# Antibody Fv variants against a Planctomycetota AMP-activated protein kinase glycogen-binding domain-containing protein

Target: MAMKIEEISEPIRVLADCTGGKVTPVRFRWGPRTYVIDAVNGQWTDRSGDTYALHYSVQVGDETYYIHFAAGDVQWWLDRVVLEG

Starting Fv, numbered sequentially along each chain: VH: QVQLVESGGGVVRPGRSLRLSCAASGFTFSIYSMNWVRQAPGKGLEWVAYISTDGSKKYYRDSVKGRFTISRDDSKNTLYLQMNSLRTEDTAVYYCARGVVFKTVDGDWAVKLDVWGLGTTVTVSS VL: DIVMTQSPLSLSVTPGEPASISCRSSQSLETEDDFNFLDWYLQKPGHSPQLLIYLGSIRASGVPDRFSGSGSGTEYTLKISRVEAEDVGVYYCMQSFQIPFTFGQGTKLEIK

Backbone model:
Amino acid sequence: MAMKIEEISEPIRVLADCTGGKVTPVRFRWGPRTYVIDAVNGQWTDRSGDTYALHYSVQVGDETYYIHFAAGDVQWWLDRVVLEG
Amino acid sequence: QVQLVESGGGVVRPGRSLRLSCAASGFTFSIYSMNWVRQAPGKGLEWVAYISTDGSKKYYRDSVKGRFTISRDDSKNTLYLQMNSLRTEDTAVYYCARGVVFKTVDGDWAVKLDVWGLGTTVTVSS
Amino acid sequence: DIVMTQSPLSLSVTPGEPASISCRSSQSLETEDDFNFLDWYLQKPGHSPQLLIYLGSIRASGVPDRFSGSGSGTEYTLKISRVEAEDVGVYYCMQSFQIPFTFGQGTKLEIK
Repeated sequence: MAMKIEEISEPIRVLADCTGGKVTPVRFRWGPRTYVIDAVNGQWTDRSGDTYALHYSVQVGDETYYIHFAAGDVQWWLDRVVLEG
Repeated sequence: QVQLVESGGGVVRPGRSLRLSCAASGFTFSIYSMNWVRQAPGKGLEWVAYISTDGSKKYYRDSVKGRFTISRDDSKNTLYLQMNSLRTEDTAVYYCARGVVFKTVDGDWAVKLDVWGLGTTVTVSS
Repeated sequence: DIVMTQSPLSLSVTPGEPASISCRSSQSLETEDDFNFLDWYLQKPGHSPQLLIYLGSIRASGVPDRFSGSGSGTEYTLKISRVEAEDVGVYYCMQSFQIPFTFGQGTKLEIK
């Protein structure tokens, strides 16, 4: 079974649960389609200079999406998609 | 387990006041928004009031603005509804409900009411 | 205020058969990014309400997968693929798109 990684690097729109200052993405919009996040598979924080990014690997159906929030830009990004994941 | 228990209901005449309390247990109260929802006898659900996690934002339905005040005391894990100048149309079962807030970076927001109390009955009659 | 109109107001279903409840809003409940701010609640007889579906289509924790929500804009549907006796009660849709939050008038589900 071959895995394929598609590098995307595009801005997206995210609806997040912000309970207790914790940011948990639940849906995102990429292009004309809205995606329901079935589970957060992993998350981590990356720091670079004066800013930080909140990273998530999320399950949408059979696919894994890598997204992040760039705090300095107040912007969500879709980084890549792992097909057959 | 996660629980909400309302108290303070009763029978009063129009123009009087009541204070409802909602005791929370089994979860971290301070990180959730809270709501009051009421149900008149034989009728549907009607949202009454909302309070944000830090208490800085309070919203009310128009028919209770200026008469009702929602508040919270996070040190006691308790939500309150002060009801002044009660009217017969305020007669209902009052529920407290825990709210989970969803947001976008553009300021859109929504709430789901994921935990509900047992209700306390308020009867306003002559 | 956003008016929420449910149809039907009453529904009698044979156990094991499907059921469908509609909710129409007086204005769109979608953000510009097509996020739907519509919930479904069930109030079983003698009980307080419980959350079934939120954000249009997401099942709340512990809700059986025979419940599904769909729709967009001003039209939303709750479906039960196989009605069971425990599903009896009054179903409400609620919008949280704008203050004041508003509920539909309720749909009573009964077993035939």

All structures and effects on binding are estimates from a prediction model, and none was measured.

## Light-chain loops facing the target arginines

In round 1, the model suggested that light-chain Ile58Ser left affinity far higher than before. The isoleucine, in CDR-L2, had rested against target Arg27 and Val36. Serine instead hydrogen-bonded to Arg27, and light-chain Asp33 gained a backbone hydrogen bond to target Arg29. A small polar group probably suited the charged surroundings better than a branched hydrocarbon. This variant became the current lead.

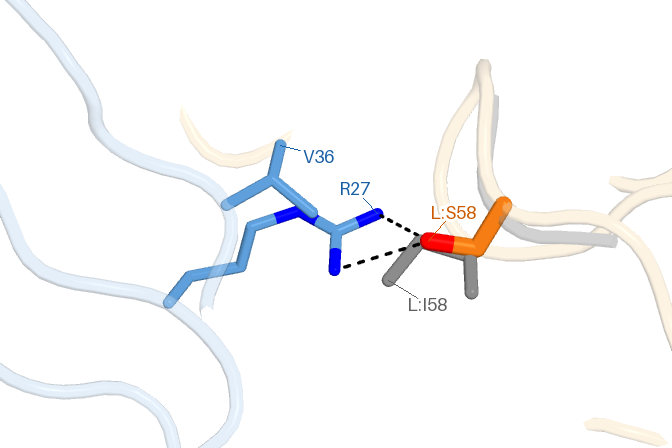
Light-chain Ile58Ser, with the old side chain in gray, the new one in orange, and target Arg27 and Val36 in blue. The close-ups each come from a single predicted structure, whose polar contacts are dashed; only those that persist from model to model count as bonds in the text.

The round 2 variant, light-chain Asp33Trp with Tyr54Asp, was expected to bind far less tightly than the current lead. Tryptophan gave up a CDR-L1 salt bridge to target Arg13 but preserved the packing and backbone hydrogen bonds, while framework position 54 only grazed target Arg27 in either form. With new contacts also appearing elsewhere, the interface did not explain so large a drop. Both replacements were discarded.

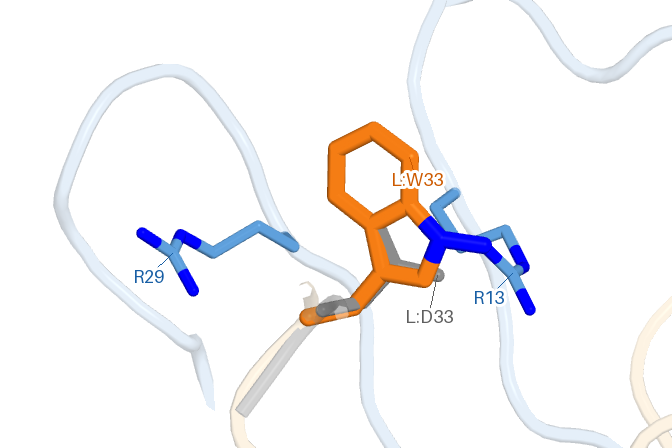
Light-chain Asp33Trp beside target Arg13 and Arg29.

Introducing light-chain Asp33Lys and Asp34Tyr in round 3 resulted in a predicted loss of binding. Lysine put a positive charge near target Arg13, and tyrosine exchanged a salt bridge with target Arg29 for packing against it and a backbone hydrogen bond to target Thr34. A less acidic loop plausibly matched these arginines less well, although the two effects were not separated. Neither was kept.

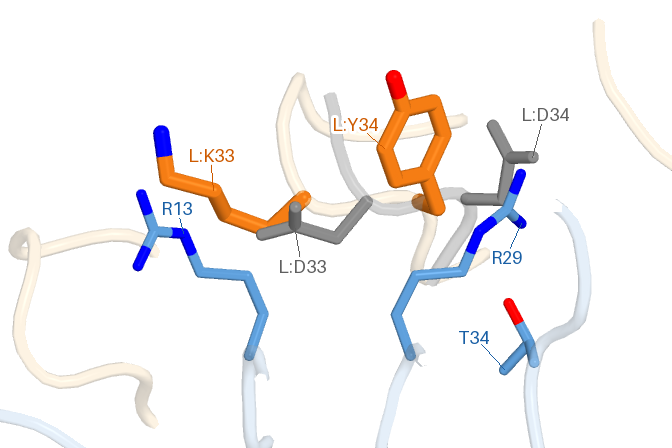
Light-chain Asp33Lys and Asp34Tyr with target Arg13, Arg29 and Thr34.

## Heavy-chain loops along target Arg13 to Gly20

In round 4, heavy-chain Ile31Asp was flagged for a possible gain in predicted affinity. Isoleucine had touched Thr19 and Gly20 in a target loop, whereas aspartate touched only Gly20. No new contact accounted for the gain, though this CDR-H1 site may favor a well-hydrated side chain. The replacement joined the current lead.

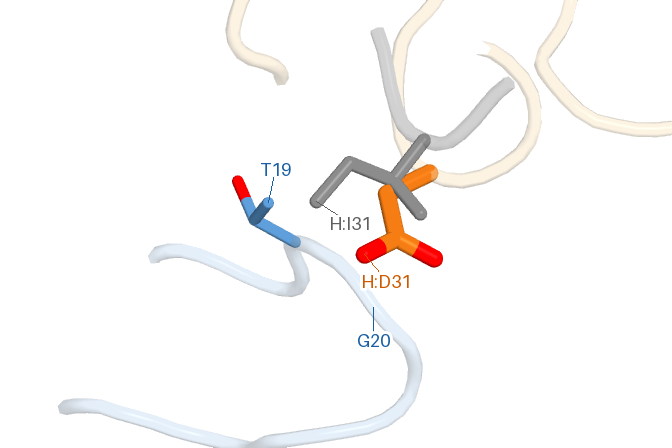
Heavy-chain Ile31Asp beside target Thr19 and Gly20.

Round 5 evaluated heavy-chain Lys103Leu with Asp106Trp, and the computed effect on binding was unfavorable. Leucine maintained the main-chain hydrogen bond with target Ala16 and the contact with Cys18. Tryptophan lay against target Arg13 but could not reproduce the aspartate's salt bridge, a plausible cause that was not tested alone. The pair was set aside.

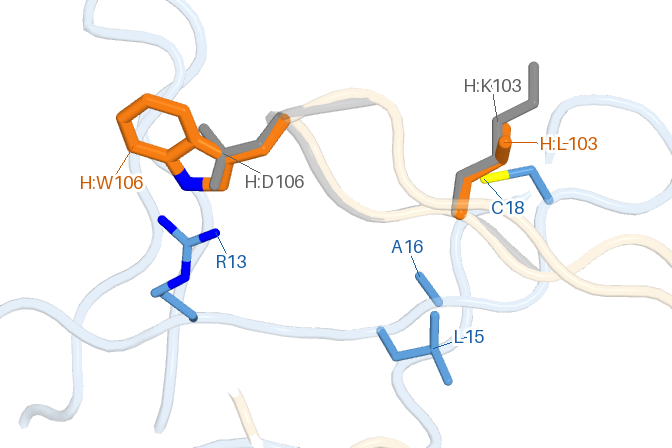
Heavy-chain Lys103Leu and Asp106Trp with target Arg13, Leu15, Ala16 and Cys18.

## Aromatic residues of CDR-H1 and CDR-L1

Once heavy-chain Tyr32Met and light-chain Phe35Tyr were in the sequence, in round 6, modelled affinity was lower. Methionine still met target Thr19. The new light-chain tyrosine hydrogen-bonded to the target backbone at Arg13 and Arg29 but lost contact with Val14 and Phe28. Its hydroxyl may have shifted the ring from a snug position, though either replacement could have been responsible. Both were dropped.

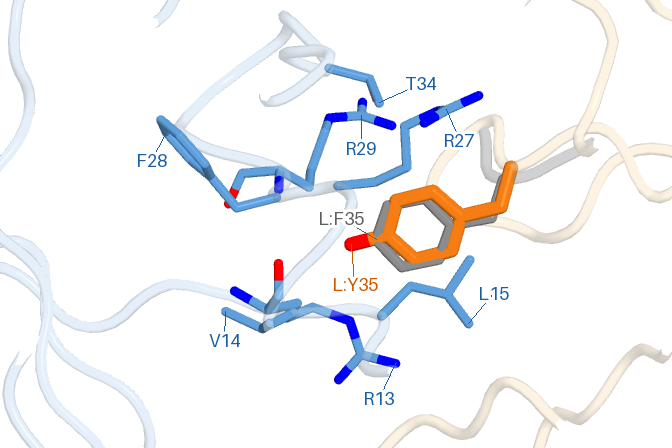
Light-chain Phe35Tyr among target Arg13 to Leu15, Arg27 to Arg29, and Thr34.

In round 7, the light-chain Phe35Leu variant was predicted to bind much less tightly than the current lead. The ring had spanned target Val14, Leu15, Arg27, Phe28 and Thr34, of which leucine reached only Leu15. Light-chain Asp33 also lost its hold on target Arg29 and Thr34. Phenylalanine, which was retained, apparently both covered the target strands and braced its own loop.

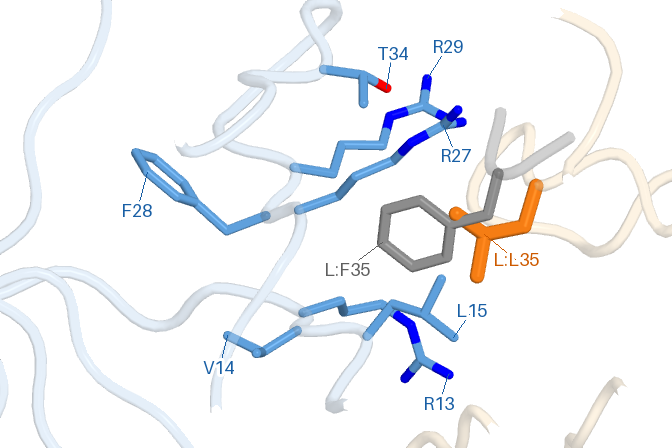
Light-chain Phe35Leu among target Arg13 to Leu15, Arg27 to Arg29, and Thr34.

For round 8, the model indicated that heavy-chain Tyr32His left affinity about where it was. Histidine leaned on target Thr19 as tyrosine had, suggesting that a smaller ring sufficed for this contact. The current lead kept tyrosine.

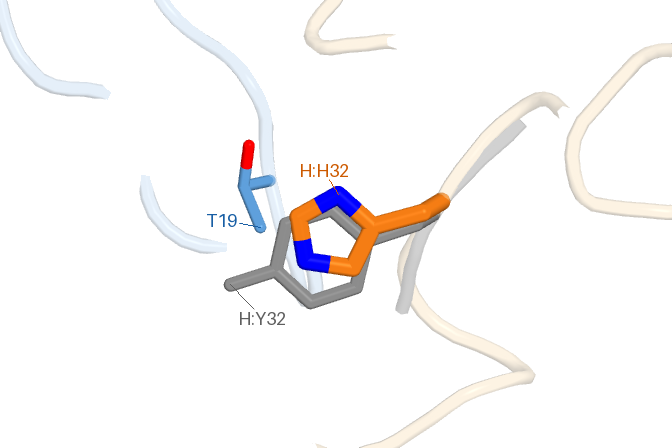
Heavy-chain Tyr32His beside target Thr19.

## Charge in CDR-L2 and CDR-L1

Placing light-chain Ser58Glu in the binder in round 9 weakened predicted binding. A salt bridge replaced the hydrogen bond to target Arg27, and light-chain Ser57 gained a hydrogen bond to that arginine, but light-chain Leu55 no longer packed against it. The longer, charged side chain may have cost more in packing and desolvation than the ion pair returned. Serine stayed.

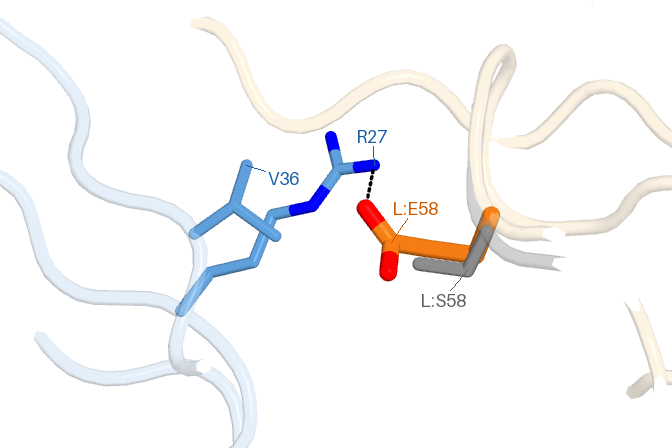
Light-chain Ser58Glu with target Arg27 and Val36.

In round 10, light-chain Leu29Val with Glu32Lys was marked as a possible gain in computed affinity. Position 29 made no stable target contact in either form. Glutamate had only brushed target Arg29, and lysine sat near target Arg13, where like charges would ordinarily repel. The contacts did not explain the improvement, and both replacements entered the current lead together.

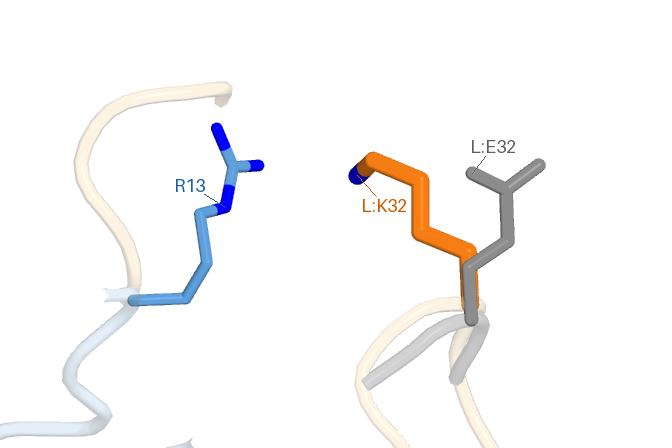
Light-chain Glu32Lys beside target Arg13.

## CDR-H3 on the target strands

Heavy-chain Lys103Gln was assessed in round 11, and the prediction for binding was neutral. Contact with target Cys18 lapsed, but the hydrogen bond with target Ala16 persisted. Because that bond joined two backbones, it presumably depended little on the side chain. The replacement was not adopted.

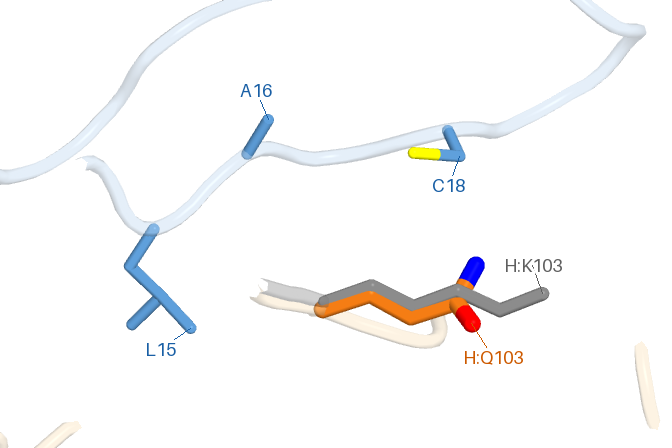
Heavy-chain Lys103Gln with target Leu15, Ala16 and Cys18.

With heavy-chain Phe102Gly in place in round 12, predicted affinity was far lower. Phenylalanine had covered target Leu15, Ala16, Asp17 and Val26. The variant could not be positioned reliably on the target, so its contacts were unknown. Glycine probably removed a broad packing surface and loosened the loop, and it was rejected.

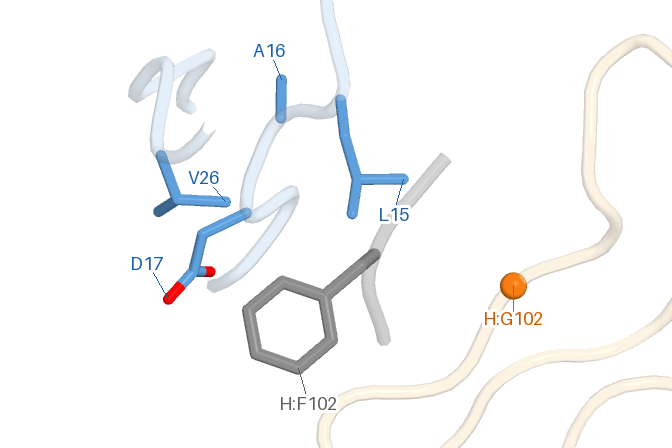
Heavy-chain Phe102Gly laid onto the earlier design's pose, with target Leu15, Ala16, Asp17 and Val26.

## CDR-L1 and the surrounding loops

In round 13, the model suggested that light-chain Asp33Ala left affinity essentially unchanged. Alanine lost the salt bridge to target Arg13, yet still packed against Arg13 and Arg29 and kept the backbone hydrogen bonds to target Arg29 and Thr34. Light-chain Lys32 also ceased to lie near target Arg13. The salt bridge was perhaps dispensable, or its loss was offset by reduced repulsion. Aspartate remained in the current lead.

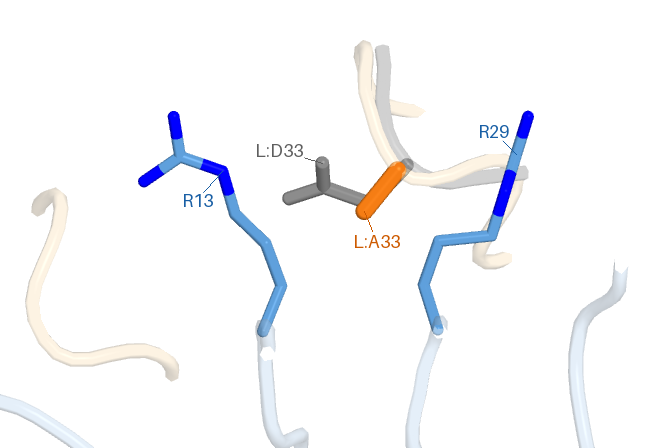
Light-chain Asp33Ala beside target Arg13 and Arg29.

The round 14 variant, heavy-chain Val100Lys with light-chain Phe35Ile, was expected to bind far more weakly than the current lead. Where valine had scarcely reached the target, lysine formed a salt bridge with Asp17 and a hydrogen bond to Thr19. Isoleucine, however, contacted only target Leu15, and light-chain Asp33 and heavy-chain Phe102 both lost contacts. The resemblance to round 7 implicated the missing ring without excluding a cost from lysine. Neither was carried forward.

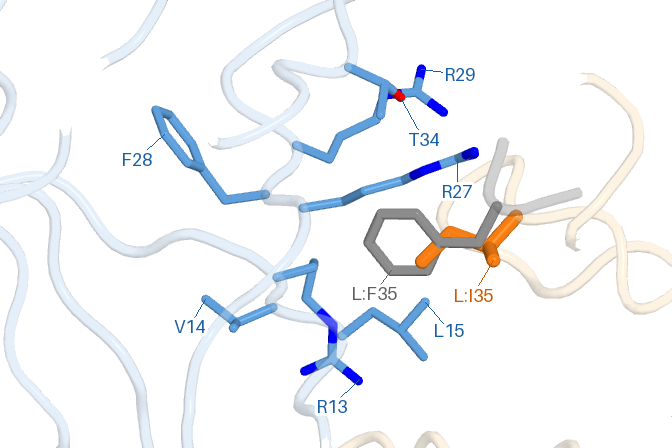
Light-chain Phe35Ile among target Arg13 to Leu15, Arg27 to Arg29, and Thr34.

Giving the binder light-chain Lys32Glu and Asp34Glu in round 15 produced no clear change in modelled binding. Position 32 no longer held a like charge near target Arg13, and the longer acid at 34 kept the salt bridge to target Arg29 while adding packing. This cast doubt on lysine alone explaining round 10. The current lead stood.

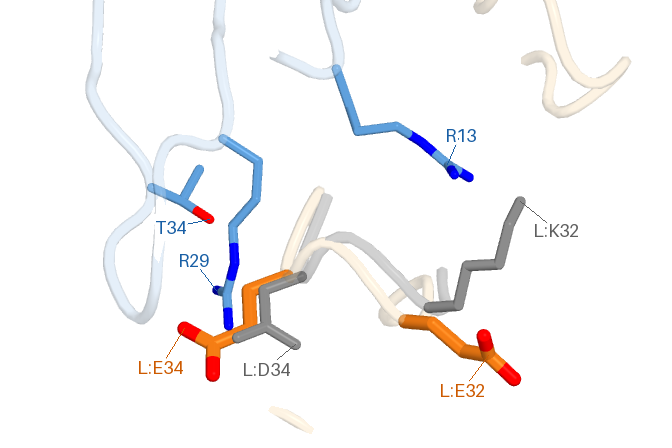
Light-chain Lys32Glu and Asp34Glu with target Arg13, Arg29 and Thr34.

In round 16, light-chain Asp34Gly with Gly56Ala was flagged as possibly having no effect on predicted affinity. Glycine at 34 forfeited the salt bridge and only skimmed target Arg29 and Thr34, while position 56 had no lasting target contact before or after. The ion pair seemed to contribute little, unless alanine compensated indirectly. The pair was not retained.

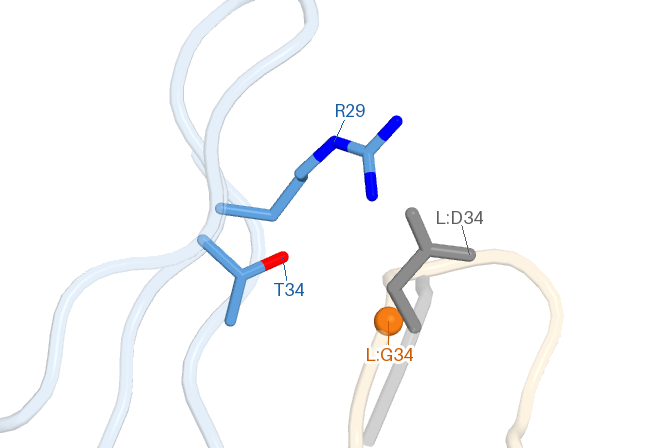
Light-chain Asp34Gly beside target Arg29 and Thr34.

## Margins of CDR-L2 and CDR-H3

Round 17 examined light-chain Ser57Tyr, and the computed effect on binding was neutral. Serine had made glancing contact with target Arg27 and Val36, and tyrosine did so only with Arg27. The ring apparently found no surface to settle on, and serine was kept.

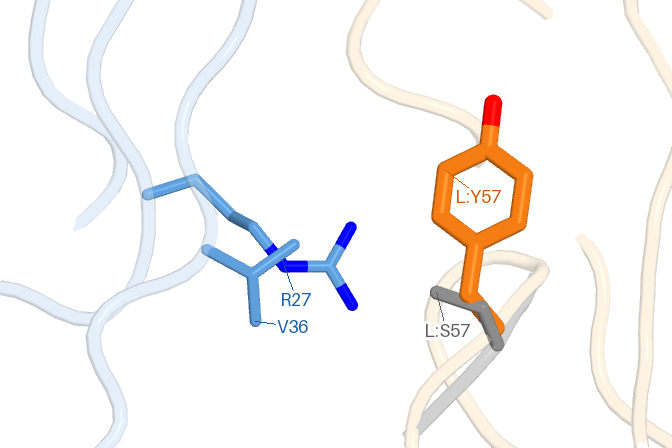
Light-chain Ser57Tyr with target Arg27 and Val36.

Once heavy-chain Lys103Gln and Trp109Phe were introduced in round 18, predicted affinity was about the same. Glutamine preserved the main-chain bond with target Ala16 and, this time, the contact with Cys18. Neither aromatic residue at 109 engaged the target consistently, which may explain the tolerance. The current lead was unchanged.

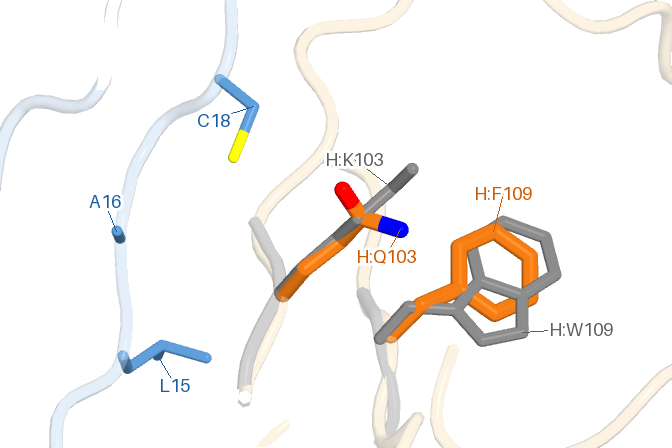
Heavy-chain Lys103Gln and Trp109Phe with target Leu15, Ala16 and Cys18.

## The interface as a whole

The best design overall was the round 10 variant, which carried heavy-chain Ile31Asp and light-chain Leu29Val, Glu32Lys and Ile58Ser. It ranked far above the start in predicted binding, and its interface was modelled with confidence.

Final Fv: VH: QVQLVESGGGVVRPGRSLRLSCAASGFTFSDYSMNWVRQAPGKGLEWVAYISTDGSKKYYRDSVKGRFTISRDDSKNTLYLQMNSLRTEDTAVYYCARGVVFKTVDGDWAVKLDVWGLGTTVTVSS VL: DIVMTQSPLSLSVTPGEPASISCRSSQSVETKDDFNFLDWYLQKPGHSPQLLIYLGSSRASGVPDRFSGSGSGTEYTLKISRVEAEDVGVYYCMQSFQIPFTFGQGTKLEIK

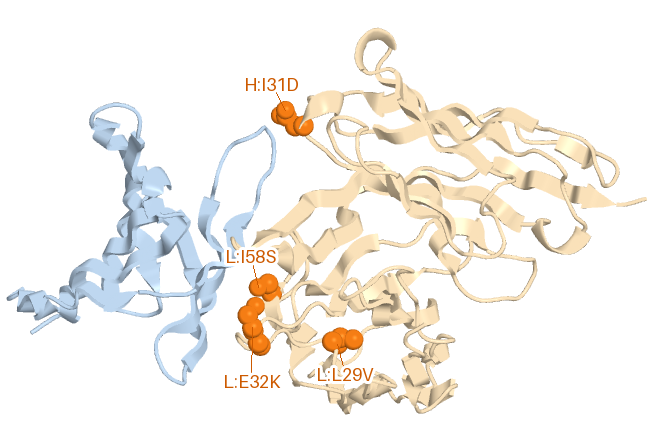
The final complex, with the target in pale blue, the binder in pale orange and side chains that differ from the start as orange spheres.

The predictions favored two phenylalanines on the strands around target Leu15, at light-chain 35 and heavy-chain 102. They also favored a small polar residue at light-chain 58, facing target Arg27, and aspartate over isoleucine at heavy-chain 31. Heavy-chain 103 appeared to act through its backbone, while an acid at heavy-chain 106, opposite target Arg13, seemed worth keeping on the evidence of one paired round. Heavy-chain 32 accepted histidine, and light-chain 33 and 34 each accepted an acidic or a small residue.

The predictions argued against aliphatic residues at light-chain 35, glycine at heavy-chain 102, and isoleucine or glutamate at light-chain 58. Less certainly, they disfavored bulky or positive residues at light-chain 33 and 34. Preserving close packing on the target strands appeared to matter more than adding salt bridges.